Engineer: A proline sits where a loop turns into a helix, in the middle of our site on a DUF4214 domain-containing protein from Sphingomonas.

The target is: MSRPFKREAEGSVAKALSYGASDAQALVDVCYHAVLGRAPDPAGLTAYCGMIHDRPDRETLIAMVRSIAMSEEARDYREHHLSAQERSAAR

The starting antibody Fv is: VH: EVQLVQSGAEVKKPGASVKVSCKASGYTFTDSSMHWVRQAPGQGLEWIGYIFLEAGFTTYRRKFQGRVTMTADTSTSTVYMELSSLRSEDTAVYYCAREGYPPGGASGFDYWGQGTLVTVSS VL: DVQVTQSPSSLSASVGDRVTITCRSSQSLQDSYGRNFLSWYLHKPGKAPQLLIYEASTLASGVPDRFSGSGSGTDFTLTISSLQPEDFATYYCQQSAYLPFTFGQGTKVEIK

Predicted starting complex, target first:
């Protein structure tokens, strides 16, 4: 007997795309958390899942990771996290 | 400072096409989605679709599919929305709007263009 | 498509009044992380719309704190604690949990 994946309230594009773990949704979710420290927004999730579905190859995944990592938001996240560690260490 | 500057008003006949531009400045152009929203006279706001600029991914509201095309030119930081087969009910002010990023990952449209009036009349 | 419905469609108020506008969604706008994809905008004729609130209750940058948002799931409220002359406008809620994104029909706040 398999245990069903339990989700909280139905309210997002992520929920609409997630009727179980899908490779595209999981890859986008992991990338957003790793690089931006947050879950993807519905527009971003839809766009990257669409890209992966359209061309499910390694080059597309690398392009996604690079795109997110080079963003101003990614830079702000790194600077905020690093700055907090530096302040703590300097005390 | 973030700015979205749209092209000027247009007067068109039914069956024609219109292409509205939206030039962005003051931020990294490819970091955000650009959305298009219109308001017909006496009506509310209507979402048309968006372009995800990094990949050129587009999605349109069903009623506009087949009539709308959104494109971007990253060298000029400009997004375009082209609407074809114009009808009188397409008379509206058309806005471009940036979806910003919040610390928690969900945001609204934080900056809007000034609007472009498109009038479709015989 | 997910529908969002505002109430009331219009209201008359005086400077200093407390104003409350509601927005009801046909489906929950809350995701499994607890985020509510509901925004509020102010719109005056001849001007671009202005973001007031995102994520149901987060005040946008530069927006006065007399504006507040509350609610979750399907029911949301925008409150103006003390109406100012510049607040006479049409207000829209917008959901961004499901594509296509949809706006409420608007609430016109008029001077009494």
């Amino acid at each position: 007997m398999s245990r069903p994946f339990k989700r909280e309230a139905e309210g997002s594009v992520a929920k609409a795309l997630s009727y179980g773990a899908s490779d595209a949704q999981a890859l986008v979710d992991v990338c957003y958390h790793a690089v931006l420290g947050r879950a993807p927004d519905p527009a971003g999730l839809t766009a990257y899942c669409g890209m992966i579905h359209d061309r499910p190859d390694r080059e597309t995944l690398i392009a996604m990771v690079r795109s997110i990592a080079m963003s101003e938001e990614a830079r702000d996240y790194r600077e905020h996290h690093l700055s907090a560690q530096e302040r703590s260490a300097a005390r | 400072e973030v700015q979205l500057v749209q092209s000027g008003a247009e007067v068109k006949k039914p069956g024609a096409s219109v292409k509205v531009s939206c030039k962005a400045s003051g931020y990294t152009f490819t970091d955000s989605s650009m959305h298009w929203v219109r308001q017909a006279p006496g009506q509310g706001l209507e979402w048309i679709g968006y372009i995800f600029l990094e990949a050129g991914f587009t999605t349109y509201r069903r009623k506009f599919q087949g009539r709308v095309t959104m494109t971007a030119d990253t060298s000029t930081s400009t997004v375009y929305m082209e609407l074809s087969s114009l009808r009188s009910e397409d008379t509206a002010v058309y806005y471009c709007a940036r979806e910003g990023y919040p610390p928690g990952g969900a945001s609204g449209f934080d900056y809007w263009g000034q609007g472009t009036l498109v009038t479709v009349s015989s | 498509d997910v529908q969002v419905t505002q109430s009331p469609s219009s209201l008359s108020a005086s400077v200093g009044d407390r104003v409350t506008i509601t927005c009801r969604s046909s489906q929950s706008l809350q995701d499994s992380y607890g985020r509510n994809f509901l925004s509020w905008y102010l719109h005056k004729p001849g001007k671009a719309p202005q973001l007031l609130i995102y994520e149901a209750s987060t005040l946008a940058s530069g927006v006065p704190d007399r504006f507040s948002g509350s609610g979750s799931g399907t029911d949301f409220t925008l409150t103006i604690s003390s109406l100012q002359p510049e607040d006479f406008a049409t207000y829209y809620c917008q959901q961004s949990a499901y594509l296509p994104f949809t706006f409420g029909q608007g609430t016109k706040v008029e001077i009494k």

Analyst: Every structure and change in binding we discuss is computed, not measured. Binder residues carry HC or LC, for heavy or light chain, and are numbered sequentially along each. Unprefixed residues, like that proline, P42, are the target's.

Engineer: What happens with HC Y101R and LC F37Y?

Analyst: HC Y101 rests against E73, and LC F37 against P42. Predicted binding is reduced relative to the start, which remains the incumbent, our best design so far. The mutant has no reliable pose, so contacts cannot explain the loss.

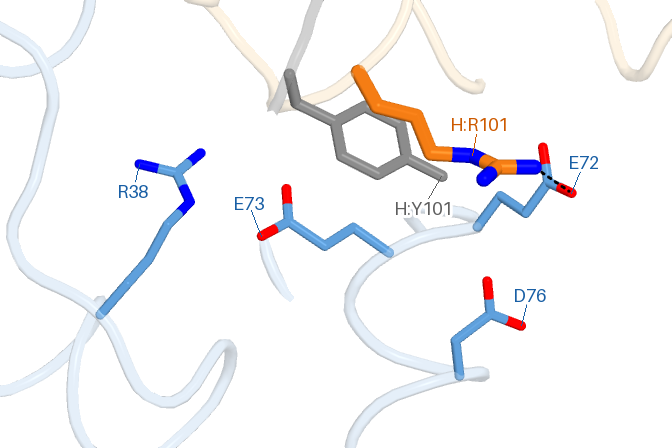
HC Y101R, with the old side chain gray, the new one orange, and target R38, E72, E73 and D76 blue. The close-ups each come from a single predicted structure, whose polar contacts are dashed; the text counts only contacts that most of the models share.

Engineer: And LC Y33H with LC F37Q?

Analyst: LC Y33 hydrogen-bonds to D29 and lies against target H33 and A39, while LC F37 covers P42. This mutant is expected to be a much weaker binder. Its placement is uncertain, though losing aromatic surface is a plausible cause.

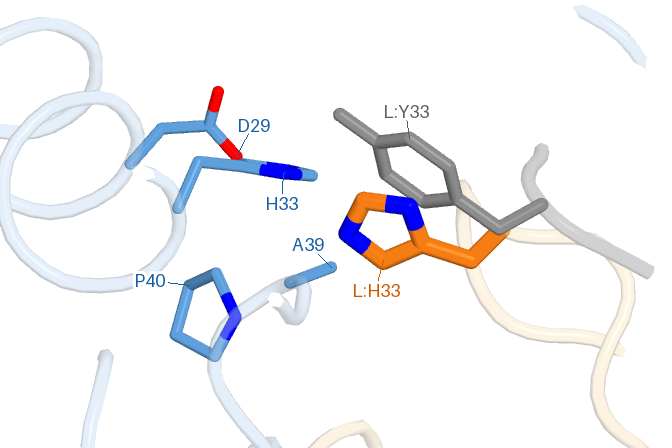
LC Y33H, overlaid on the earlier pose, with target D29, H33, A39 and P40.

Engineer: What about HC G104R?

Analyst: This CDR-H3 glycine only grazes R38. Predicted binding is improved, and the mutant becomes the incumbent. The arginine lies along E72 and E73 and forms salt bridges with E72 and D76. A long, positive side chain probably suits that acidic patch.

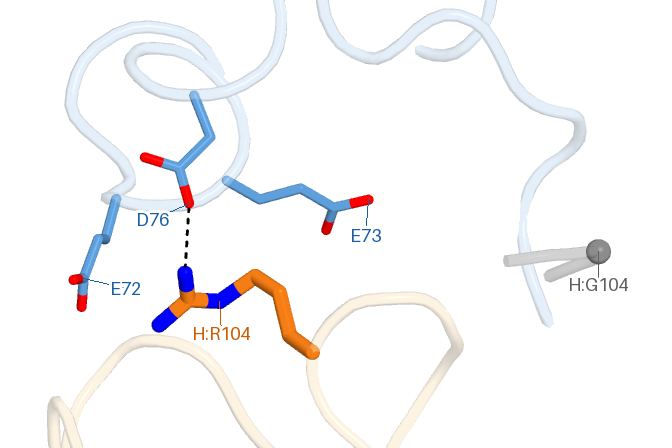
HC G104R, with the old binder overlaid on the new pose, near target E72, E73 and D76.

Engineer: How do HC E54P and HC E99Q fare together?

Analyst: HC E54 brushes Y48, S67, I68 and S71, and HC E99 sits near the similarly negative D41. The mutant is predicted to bind more tightly, so both mutations carry forward. HC Q99 hydrogen-bonds to D41 and HC P54 skims Y48 and S67, although HC Y101 loses packing against D41, and HC R104 against E73. Trading repulsion for a hydrogen bond may help, but neither mutation is tested alone.

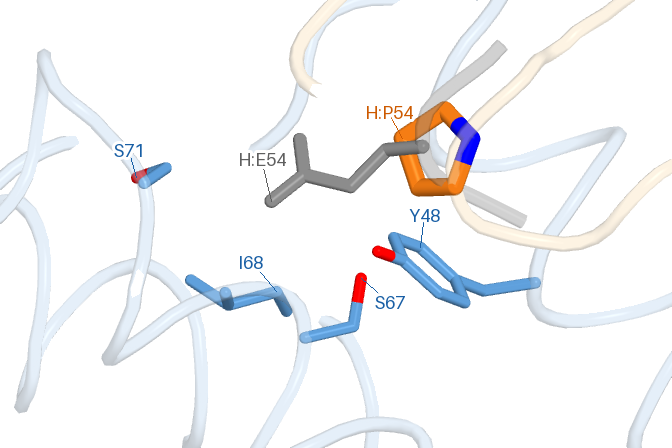
HC E54P beside target Y48, S67, I68 and S71.

Engineer: What do HC Y27K and LC S96V do?

Analyst: HC Y27 has no lasting target contact, and LC S96 just reaches P42. Predicted binding is reduced. The lysine grazes E72, and the valine stays marginal at P42. HC Y101 gains a hydrogen bond to D76 and LC F101 meets A43, but HC T28 loses its hydrogen bond to E72, which may outweigh those gains.

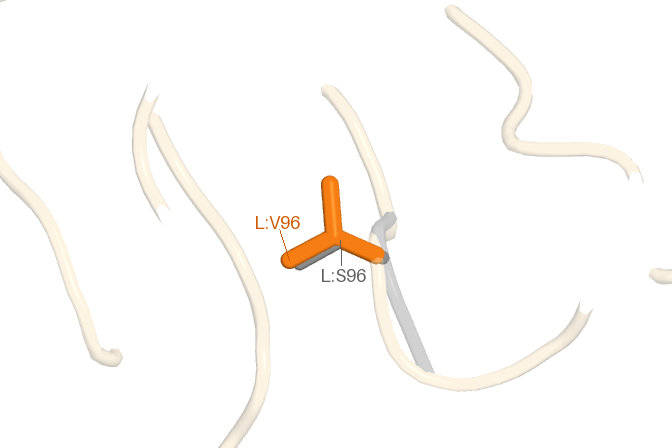
LC S96V, with the old binder overlaid on the new pose and no target residue near enough to draw.

Engineer: Suppose we combine HC M34I, HC F57M and HC T59Q?

Analyst: Only HC F57 has steady contacts beforehand, with T46, A47 and G50. The combination is expected to be a stronger binder and becomes the incumbent. HC M57 covers A47, G50 and M51, HC Q59 takes up T46, and HC A55 adds Y48, while HC I34 makes no steady contact. Flexible side chains may follow this helix better, though the credit belongs to the set.

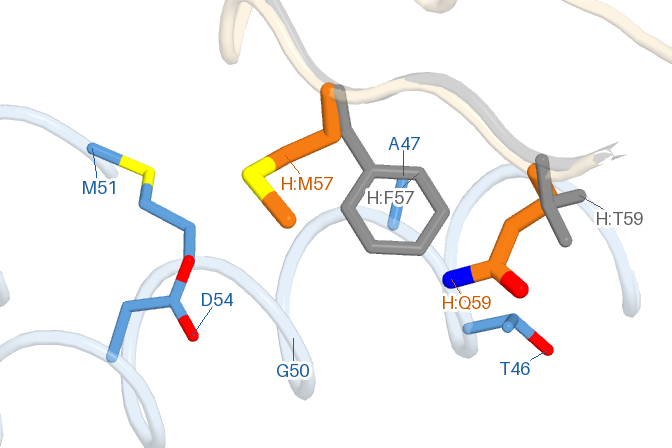
HC F57M and HC T59Q with target T46, A47, G50, M51 and D54.

Engineer: And HC Q59L?

Analyst: The glutamine leans on T46. Predicted binding is essentially unchanged, so the incumbent keeps it. Leucine hardly reaches T46, suggesting that this contact contributes little.

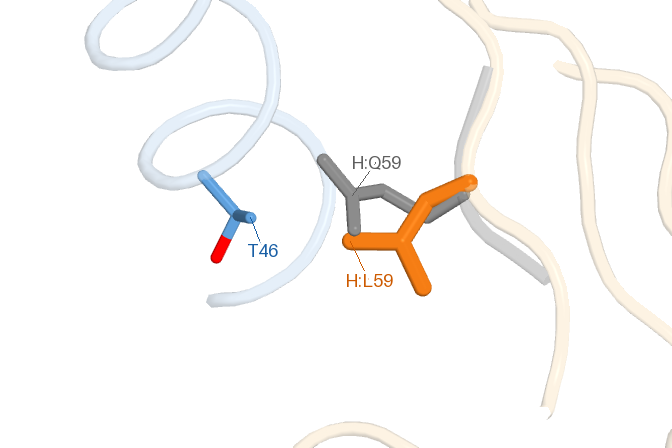
HC Q59L beside target T46.

Engineer: What comes of HC Y101N?

Analyst: The tyrosine rests on E73. Predicted binding stays about level, and the incumbent stands. Asparagine only brushes R38 and E73, so the ring seems dispensable here.

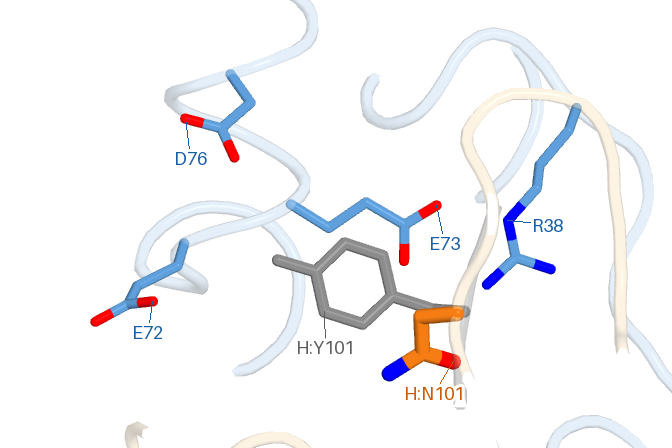
HC Y101N with target R38, E72, E73 and D76.

Engineer: How about LC A97K?

Analyst: The alanine lightly touches P42. The mutant is expected to bind about as well and is not adopted. Lysine makes the same glancing contact, and its charge apparently finds no partner.

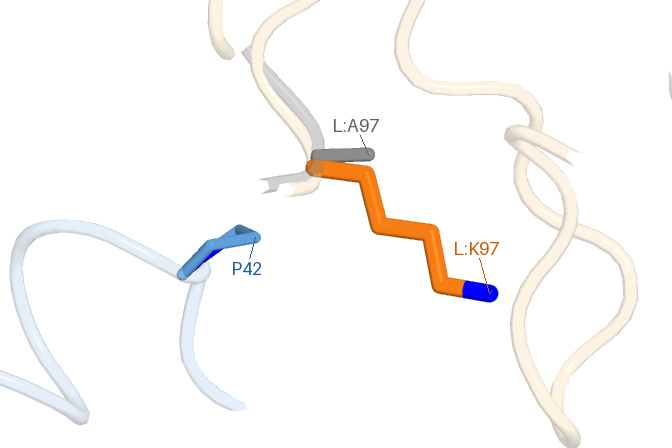
LC A97K beside target P42.

Engineer: What happens with HC D31K and LC F37V?

Analyst: HC D31 lies against S71 and hydrogen-bonds to the E72 backbone, despite their like charges. LC F37 covers P42. Predicted binding is sharply reduced. The lysine holds no steady contact, and the valine scarcely reaches P42. The pose shifts, bringing HC P102 to D41, HC S107 to P42 and LC S32 to Q25, but HC Y50 leaves A43 and HC T28 loses its hydrogen bond to E72. Either mutation, or both, may remove an anchor.

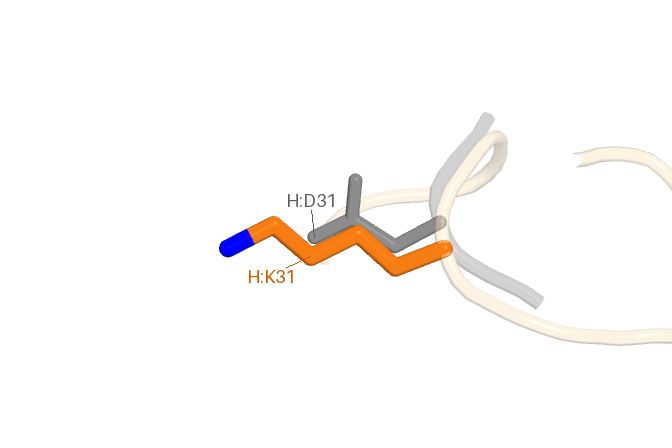
HC D31K, with the old binder overlaid on the new pose and no target residue within drawing range.

Engineer: And HC P54R?

Analyst: The proline skims Y48 and S67. This mutant is predicted to bind more weakly. Arginine lies against Y48 and forms a salt bridge with E73, but also approaches the positive R38. The pose moves, with HC D31 gaining contacts at E72 and E73 while HC A55 leaves M51. Repulsion and displacement may cost more than the bridge returns.

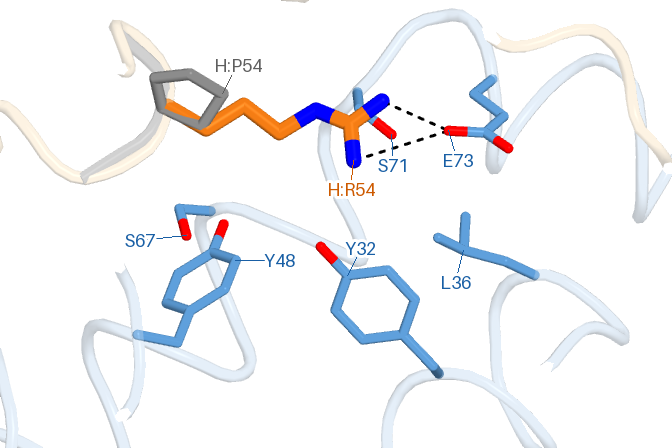
HC P54R, with the old binder overlaid on the new pose, among target residues including Y48, S67 and E73.

Engineer: What does HC D31T do?

Analyst: The aspartate touches S71 and bonds to the E72 backbone. A weaker binder is expected. Threonine keeps the S71 contact but loses the hydrogen bond, which suggests that the bond is worth the nearby like charge.

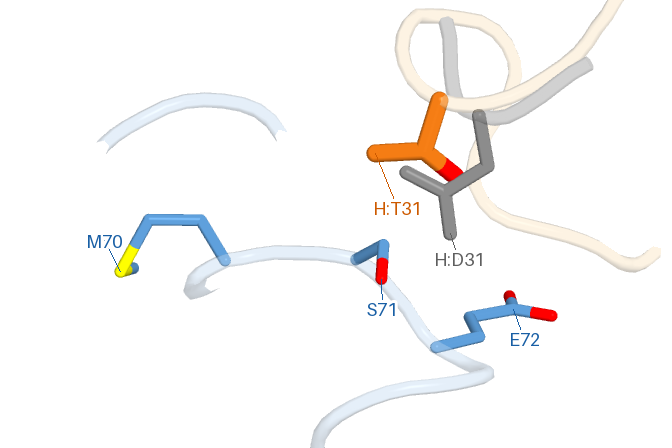
HC D31T with target M70, S71 and E72.

Engineer: How do HC F52I and LC R35K fare?

Analyst: HC F52 lies across G44, A47 and Y48. LC R35, though near the positive R38, rests on A39 and hydrogen-bonds to the backbone of A39 and P40. Predicted binding is greatly reduced, and no trustworthy pose emerges. Isoleucine lacks the flat ring and lysine the forked hydrogen-bonding tip, and either could matter.

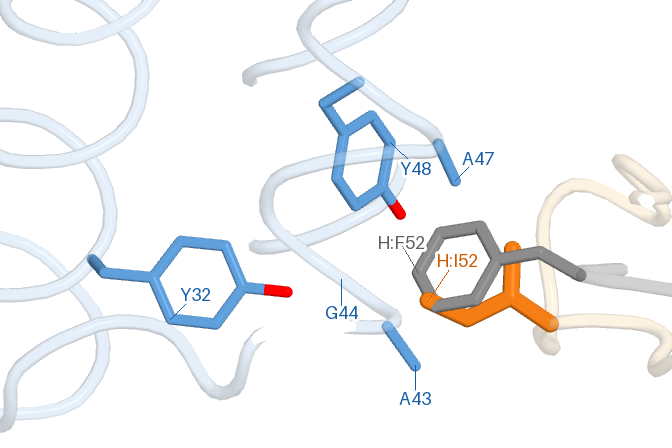
HC F52I with target Y32, A43, G44, A47 and Y48.

Engineer: What about HC Y50R, HC Y101A and LC S96N?

Analyst: HC Y50 sits on A43 and bonds to its backbone, HC Y101 meets E73, and LC S96 grazes P42. The mutant is predicted to bind more weakly. Arginine keeps the backbone bond, adds one to T46 and touches A47. The alanine meets D41, and the asparagine grazes P42. The pose shifts and, despite new contacts elsewhere, HC A55 leaves M51, HC M57 leaves G50 and LC Y33 leaves target H33. That lost packing may explain the result.

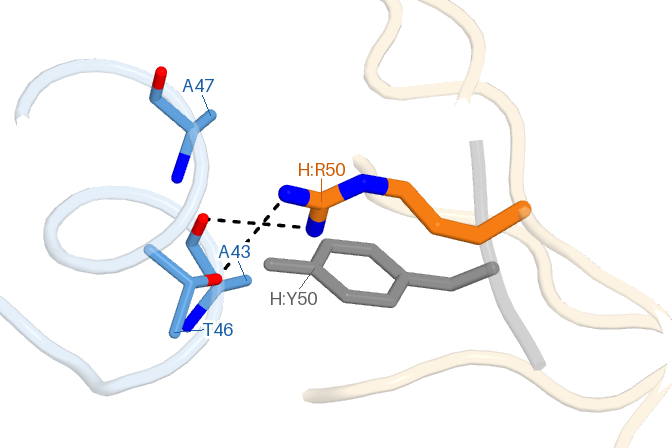
HC Y50R beside target A43, T46 and A47.

Engineer: And HC P54E with HC M57I?

Analyst: HC P54 brushes Y48 and S67, while HC M57 covers A47, G50 and M51. The expectation is a far weaker binder. Glutamate hydrogen-bonds to Y48 and, through its backbone, to S67, and HC D31 gains packing against E72. However, isoleucine misses G50, and HC A55 loses M51. A branched side chain may fit the helix poorly, or glutamate may be costly to bury. This pair cannot separate the two.

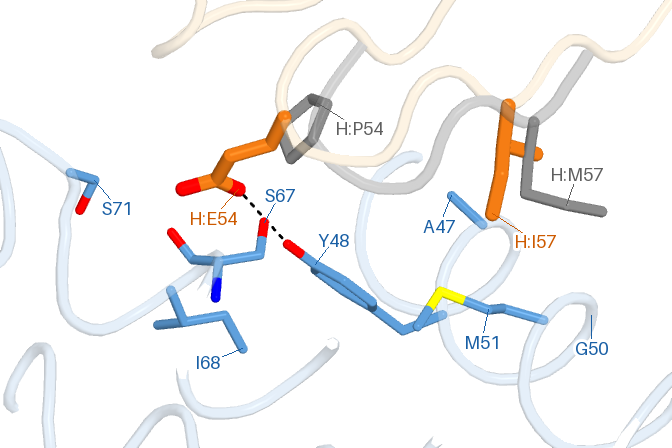
HC M57I and HC P54E with target residues including A47, Y48, G50, M51 and S67.

Engineer: Which design is best overall?

Analyst: The incumbent carrying HC M34I, HC E54P, HC F57M, HC T59Q, HC E99Q and HC G104R, with the light chain unchanged. It is predicted to bind far more tightly than the start.

Its sequence is: VH: EVQLVQSGAEVKKPGASVKVSCKASGYTFTDSSIHWVRQAPGQGLEWIGYIFLPAGMTQYRRKFQGRVTMTADTSTSTVYMELSSLRSEDTAVYYCARQGYPPRGASGFDYWGQGTLVTVSS VL: DVQVTQSPSSLSASVGDRVTITCRSSQSLQDSYGRNFLSWYLHKPGKAPQLLIYEASTLASGVPDRFSGSGSGTDFTLTISSLQPEDFATYYCQQSAYLPFTFGQGTKVEIK

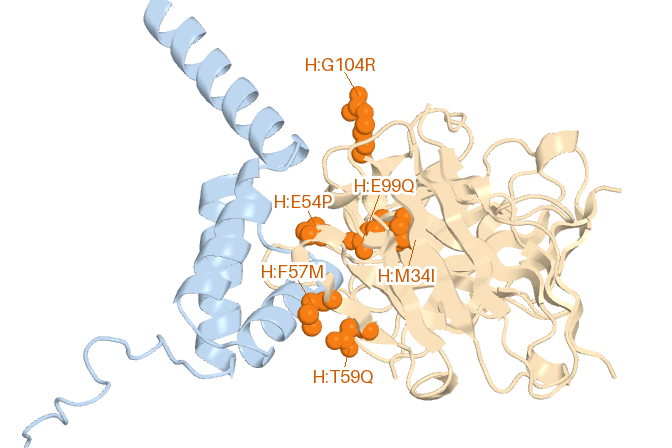
The final complex, with the target pale blue, the binder pale orange and side chains that differ from the start as orange spheres.

Engineer: So what does this target want from a binder?

Analyst: The predictions favor arginine at HC 104, facing the acidic E72 and D76, and aspartate at HC 31, bonded to the E72 backbone. Single mutations support both. On evidence from combinations, they favor a neutral amide at HC 99 beside D41, flexible methionine at HC 57 along the helix, and arginine at LC 35 for the loop backbone. The same caveat covers the aromatics at HC 50, HC 52, LC 33 and LC 37, the last lying on P42. HC 59, HC 101 and LC 97 each tolerate a substitution.

The predictions argue for compact proline over long, charged residues at HC 54. They also argue against stripping the aromatic rings or giving up packing on G50 and M51 for extra polar contacts.